The target is a tetratricopeptide repeat protein from Nitrosopumilus sp.: MGLFGFGKSDEEKASYLHHKGVNLSKKEKFEEALECYNEAISIEPEVWDFWFSKGSALSELERFEEALECYNEATVLDSWKTRWEAWFCKGQVLSHLGRYEETFECFDEAIGIESKNPDFWTWKSFALKKLGKHEEAEQCVAKAKEIEERE

The starting design is a 66-residue minibinder: QRPRRFSMSLFRAIRMLKRFLRALEADDEDNDDSSGDSDDDAVEAEVNRELRERLERILARYLRRV

Here is the predicted structure of the unmutated complex.
């Protein structure tokens, strides 16, 4: 009975697979990392970190639409709205794809979670600039400067 | 300071940031036309300079943490 009967063995296995995937990602072995993330998700499908890591690996492989799906899943799993990272990475991928109008929800959600990070305003400004909305882009830069001055 | 949750995201952030800096540099080359002296062109030029400076500072900050 004790061979596989430890209480949190599924959690430990999924965590091990996730860390293995992270190590593979550090070695730029992203397809192998995806196999680990997929297996971790199959064990525990409601873990934010697994979906975020999968999305990031897909982004490195330039599989951007699949990355967006994974970041979306991570944002849904963050029901308490405490994790800005998936929103931010989603916004960056959208911006890279030239889908600038779609980025504002992402950066605004990230700002709502961590309002004292001036970088989100800088990235929002970039999207506005690409849309030709230069005065609005300047306002976002000014907001980033205001946040930095309170440091 | 928030505890680190996934260190690979820092390297991804650096690579993505470099892509945006290159895109911004391409925009500057396209706007090197001396015929644009409207108020909107002046705002655009200032925004471009400020964005480049800010993105380079973010990149420098990330590189120090690696």
């Amino acid at each position: 009975m004790g061979l596989f009967g430890f209480g949190k063995s599924d959690e430990e296995k999924a965590s091990y697979l996730h860390h293995k995937g992270v190590n593979l990602s550090k070695k730029e072995k992203f397809e192998e990392a995806l196999e680990c993330y997929n297996e971790a998700i199959s064990i525990e499908p409601e873990v934010w970190d697994f979906w975020f890591s999968k999305g990031s690996a897909l982004s490195e492989l330039e599989r951007f639409e699949e990355a967006l799906e994974c970041y979306n899943e991570a944002t849904v799993l963050d029901s308490w709205k405490t994790r800005w990272e998936a929103w931010f990475c989603k916004g960056q991928v959208l911006s890279h794809l030239g889908r600038y109008e779609e980025t504002f929800e992402c950066f605004d959600e990230a700002i709502g979670i961590e309002s004292k990070n001036p970088d989100f305003w800088t990235w929002k400004s970039f999207a506005l600039k690409k849309l030709g909305k230069h005065e609005e882009a300047e306002q976002c830069v000014a907001k980033a400067k205001e946040i930095e001055e309170r440091e | 300071q928030r505890p680190r949750r996934f260190s690979m995201s820092l390297f991804r952030a650096i690579r993505m940031l470099k892509r945006f800096l290159r895109a911004l540099e391409a925009d500057d080359e396209d706007n090197d036309d001396s015929s644009g002296d409207s108020d909107d062109d002046a705002v655009e030029a200032e925004v471009n300079r400020e964005l480049r400076e800010r993105l380079e500072r973010i990149l420098a900050r990330y590189l120090r943490r690696v």

The target's site is mostly helical, running from an acidic patch around Glu60, past aromatic Trp123 and Phe126, to Lys129, His134 and Glu148. The binder covers it with a loop and two helices. Every structure and outcome here is computed, not measured. Each candidate modifies the incumbent, our best design so far.

## Candidate 1

Here's what Arg12Glu does: it sharply lowers predicted affinity. In the binder's first helix, Arg12 hydrogen-bonds to the target's Ser59, Tyr71 and Gln92 and rests against Glu60. The variant cannot be placed reliably, plausibly because it brings acid up against acid.

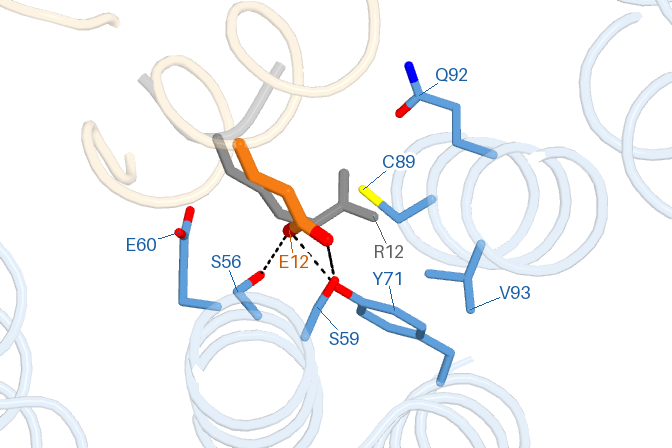
Arg12Glu, old side chain gray and new orange, with target residues including Ser59, Glu60 and Gln92 in blue. These views use one predicted model apiece and draw its polar contacts as dashes; the discussion ignores those that don't recur across predictions.

## Candidate 2

With Phe20Tyr + Leu51Ile, the binder should bind far less avidly. Its Phe20 and Leu51 approach the target's Phe126 from different helices. An added hydroxyl or shifted branch could spoil that packing, but no dependable pose emerges, and we cannot separate the changes.

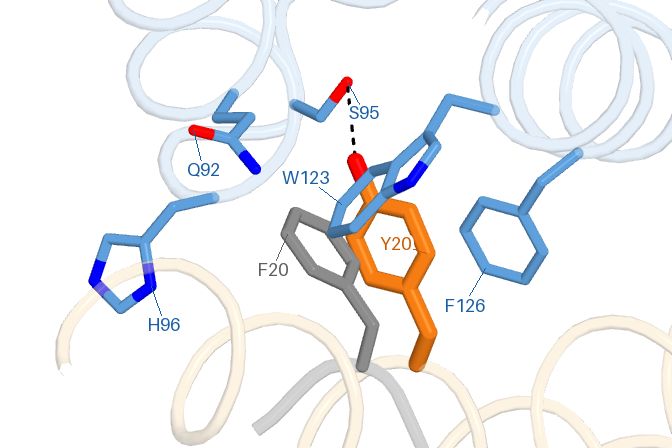
Phe20Tyr beside the target's His96, Trp123 and Phe126.

## Candidate 3

Arg15Asn + Ile58Asn is predicted to associate much less readily. The binder's Arg15 forms salt bridges with the target's Glu28 and Glu60, while Ile58, in the second helix, leans on the target's Asp119. Asparagine offers neither charge nor comparable nonpolar surface, and the pose becomes uncertain.

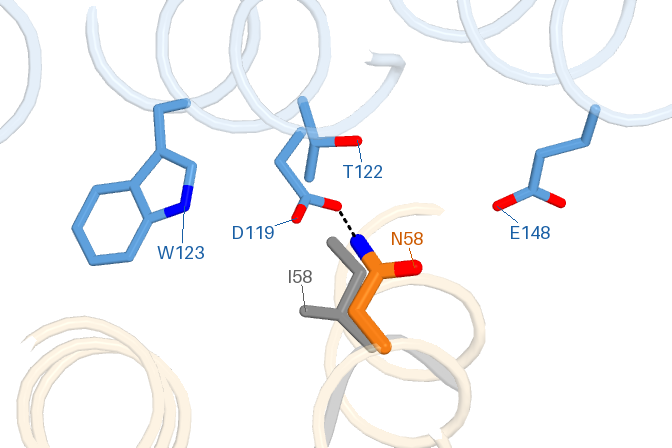
Ile58Asn near the target's Asp119 and Thr122.

## Candidate 4

The predicted consequence of Asp27Asn + Glu44Asp is greatly weakened binding, without a convincing pose. The binder's Asp27 pairs with the target's Lys129 and Lys130, and Glu44 lies against the target's His134. Lost charge, shorter reach or both could be responsible.

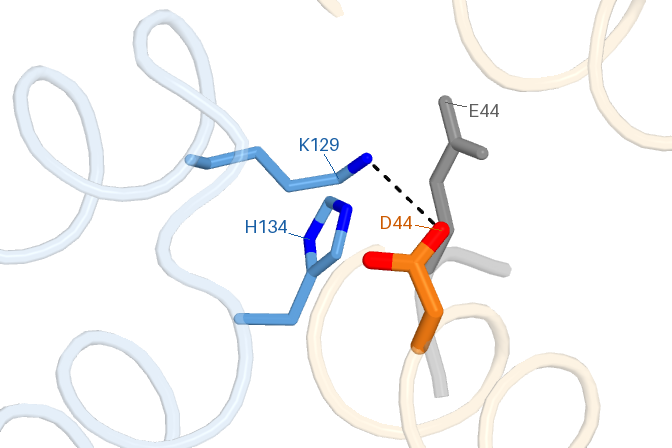
Glu44Asp with the target's Lys129 and His134.

## Candidate 5

Ile58Pro + Tyr62Glu comes out strongly affinity-reducing in the prediction, with its placement unresolved. Both positions sit near the target's Asp119, though Tyr62 only grazes it. Proline may disrupt the second helix, and glutamate may repel that aspartate.

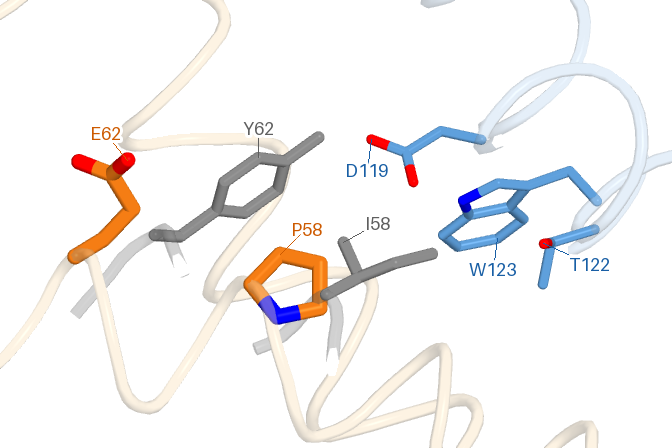
Ile58Pro + Tyr62Glu near the target's Asp119, Thr122 and Trp123.

## Candidate 6

Phe20Met raises predicted affinity and becomes the incumbent. Methionine keeps the target's Trp123 and Phe126 but releases Gln92, Ser95 and His96. The binder's Met16 now reaches the target's Trp123, and Leu51 reaches Val141, although Arg15 and Arg19 lose salt bridges to Glu28 and Glu62, respectively. Perhaps a flexible nonpolar chain settles onto the aromatic patch better than a rigid ring.

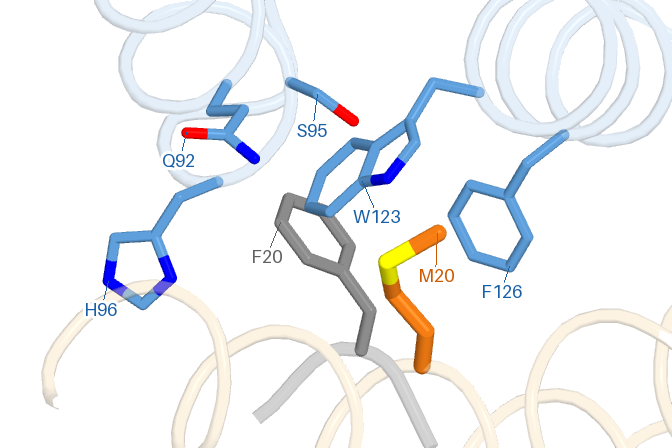
Phe20Met beside the target's His96, Trp123 and Phe126.

## Candidate 7

With Asp40Glu + Leu55Gln, binding should be far less avid. The binder's Asp40 only brushes the target's His134, whereas Leu55 sits against the target's Thr122. Making that contact polar may be costly, but the changes come together and leave no trustworthy pose.

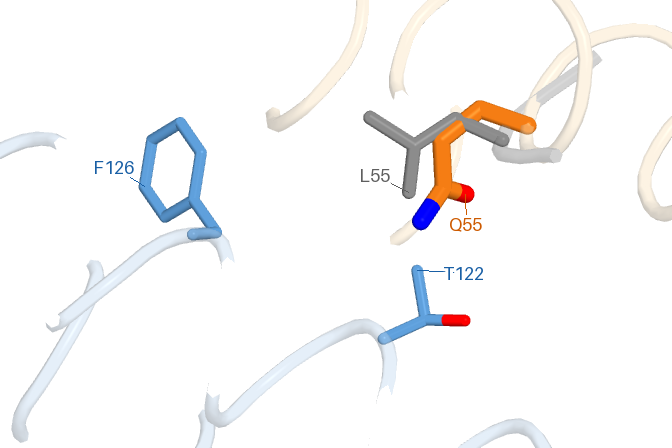
Leu55Gln with the target's Thr122 and Phe126.

## Candidate 8

Val43Ala is expected to associate much less readily. In the second helix, valine rests on the target's His134; alanine merely skims Glu138. The binder's Asn48 gains a hydrogen bond to the target's Lys129, which apparently cannot make up for the missing bulk.

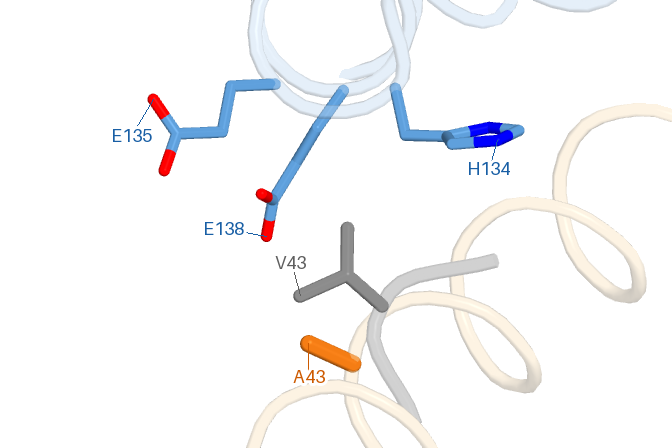
Val43Ala facing the target's His134, Glu135 and Glu138.

## Candidate 9

Glu44His greatly weakens modelled binding. Both side chains lie against the target's His134, so the contacts don't explain this. Losing negative charge near the target's Lys129 is one possibility.

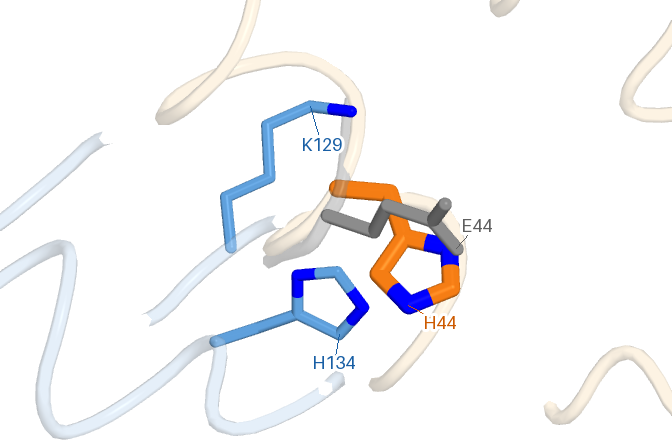
Glu44His with the target's Lys129 and His134.

## Candidate 10

Arg5Ser + Leu17Arg is predicted to be strongly affinity-reducing, with no reliable pose. Arg5, in the binder's loop, has no consistent partner by now, while Leu17 lies on the target's Trp123. Putting charge into that hydrophobic contact is the likelier problem, though it isn't tested alone.

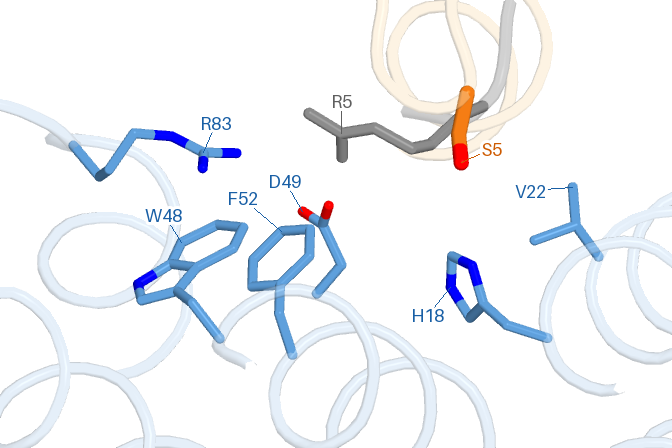
Arg5Ser near the target's His18, Val22 and Asp49.

## Candidate 11

Arg12Glu + Ala13Tyr sharply lowers predicted affinity. Arginine's hydrogen bonds to the target's Ser59 and Gln92 vanish, and glutamate just grazes Ser56. The binder's Ala13 lightly touches the target's Gln92, while tyrosine finds no lasting partner. This echoes Arg12Glu alone.

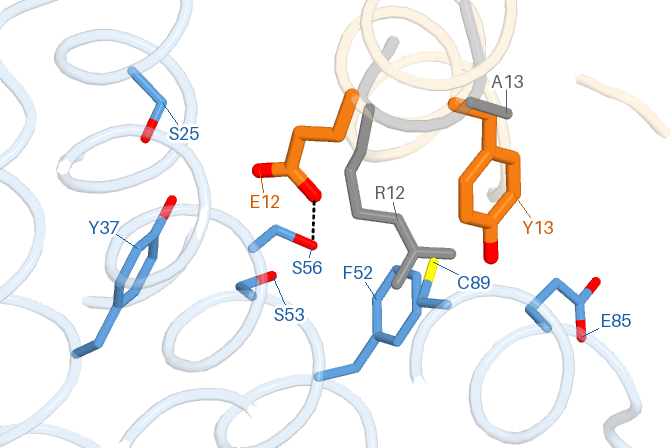
Arg12Glu + Ala13Tyr near the target's Phe52, Ser56 and Glu85, with the old binder laid onto the new pose.

## Candidate 12

With Arg12Tyr, the binder should bind far less avidly. A backbone hydrogen bond with the target's Glu60 survives, but the bonds to Ser59 and Gln92 go. Since a neutral ring also fares badly, arginine's reach, charge and hydrogen-bond donors probably matter in themselves.

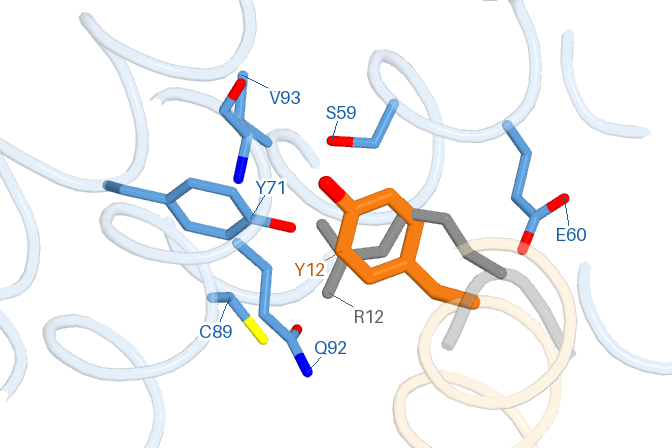
Arg12Tyr among the target's Ser59, Glu60 and Gln92.

## Candidate 13

Phe6Tyr + Leu51Lys is predicted to associate much less readily, and its pose is doubtful. The binder's Phe6 meets the target's Phe52, and Leu51 nestles among the target's Ser125, Phe126, Lys129 and Val141. Burying lysine beside another lysine looks unfavorable, though the tyrosine may contribute.

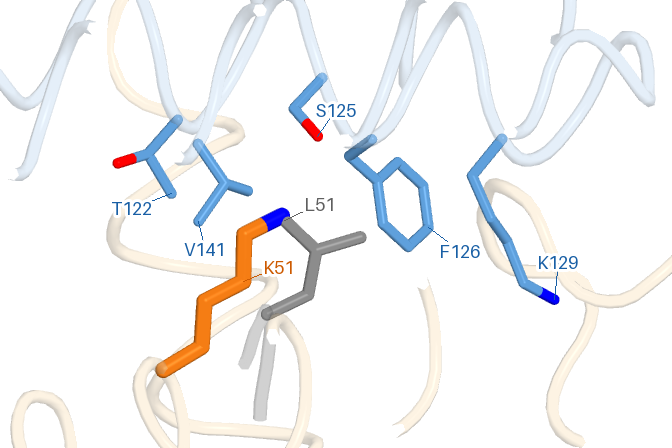
Leu51Lys near the target's Phe126, Lys129 and Val141, with the variant laid onto the earlier design's pose.

## Candidate 14

The expected consequence of Glu50Gly is roughly preserved binding, and the incumbent stays. Glycine gives up most of glutamate's contact with the target's Val141. The binder's Val47 gains the target's His134, while Arg54 loses its packing against Ala144. This second-helix side chain seems dispensable.

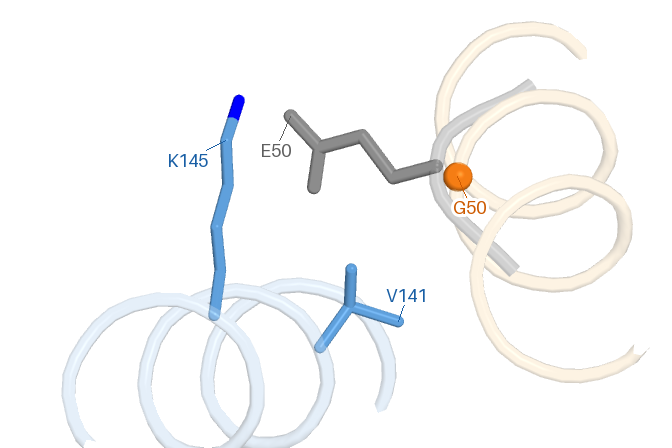
Glu50Gly beside the target's Val141 and Lys145.

## Candidate 15

Ser7Tyr + Ser9Ala is computed to be affinity-enhancing and becomes the incumbent, retaining Met20. Both loop serines were nearly idle. Tyr7 now lies against the target's Ser25, Lys26 and Phe30, hydrogen-bonds to Glu60, and makes backbone hydrogen bonds with Ser53 and Ser56. Ala9 fits against the target's Ser56 and Glu60, and the binder's Leu10 and Phe11 add backbone bonds to Glu60. Together the changes seem to anchor the loop, outweighing contacts lost by the binder's Met16 and Arg19.

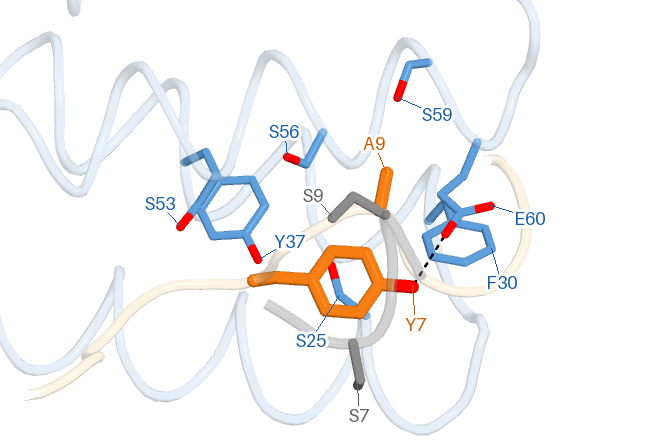
Ser7Tyr + Ser9Ala near the target's Ser25, Phe30, Ser56 and Glu60, with the old binder laid onto the new pose.

## Candidate 16

Arg5Pro + Met16Thr lowers predicted affinity. Proline, unlike the loosely touching arginine, settles on the target's Trp48, Phe52 and Glu85, while the binder's Phe6 moves from those residues to Trp84, Phe88 and Cys89. Threonine hydrogen-bonds to the target's Gln92 and touches His96 and Trp123, but lacks methionine's contact with Phe64 and Val93. Either the loop shift or the shorter side chain could be the cost.

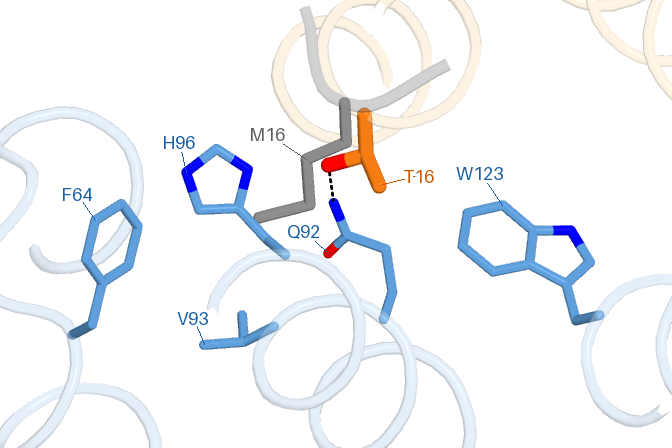
Met16Thr among the target's Phe64, Gln92, Val93 and His96.

## What this target wants

The best design is candidate 15, carrying Ser7Tyr + Ser9Ala + Phe20Met, with a confidently modelled interface and far stronger predicted binding than the start: QRPRRFYMALFRAIRMLKRMLRALEADDEDNDDSSGDSDDDAVEAEVNRELRERLERILARYLRRV

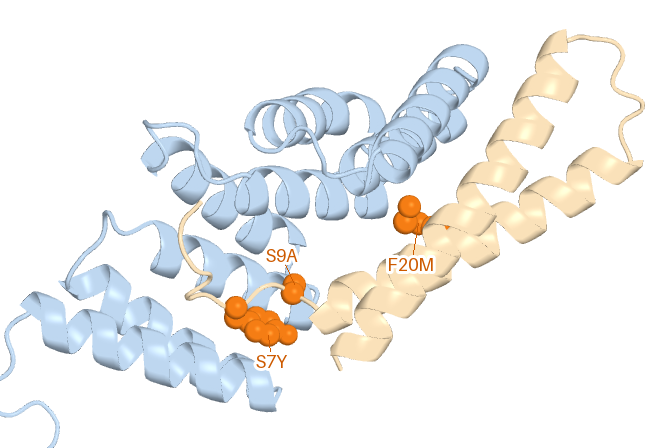
The final complex, target pale blue and binder pale orange, with side chains that differ from the start as orange spheres.

The predictions favor arginine at binder position 12, beside the target's Ser59, Glu60 and Gln92, with the Tyr7 and Ala9 pair securing the loop nearby. They prefer methionine to phenylalanine at binder position 20, against the target's Trp123 and Phe126, and favor keeping the binder's Val43 and Glu44 against the target's His134.

Less certainly, because these changes come in pairs, they favor nonpolar side chains at binder positions 16, 17, 51, 55 and 58, with Arg15 facing target acids and Asp27 facing the target's Lys129. Binder position 50 tolerates glycine. The predictions argue against replacing Arg12, shrinking Val43 or swapping Glu44 for histidine, and probably against charge in the hydrophobic contacts or proline within the second helix.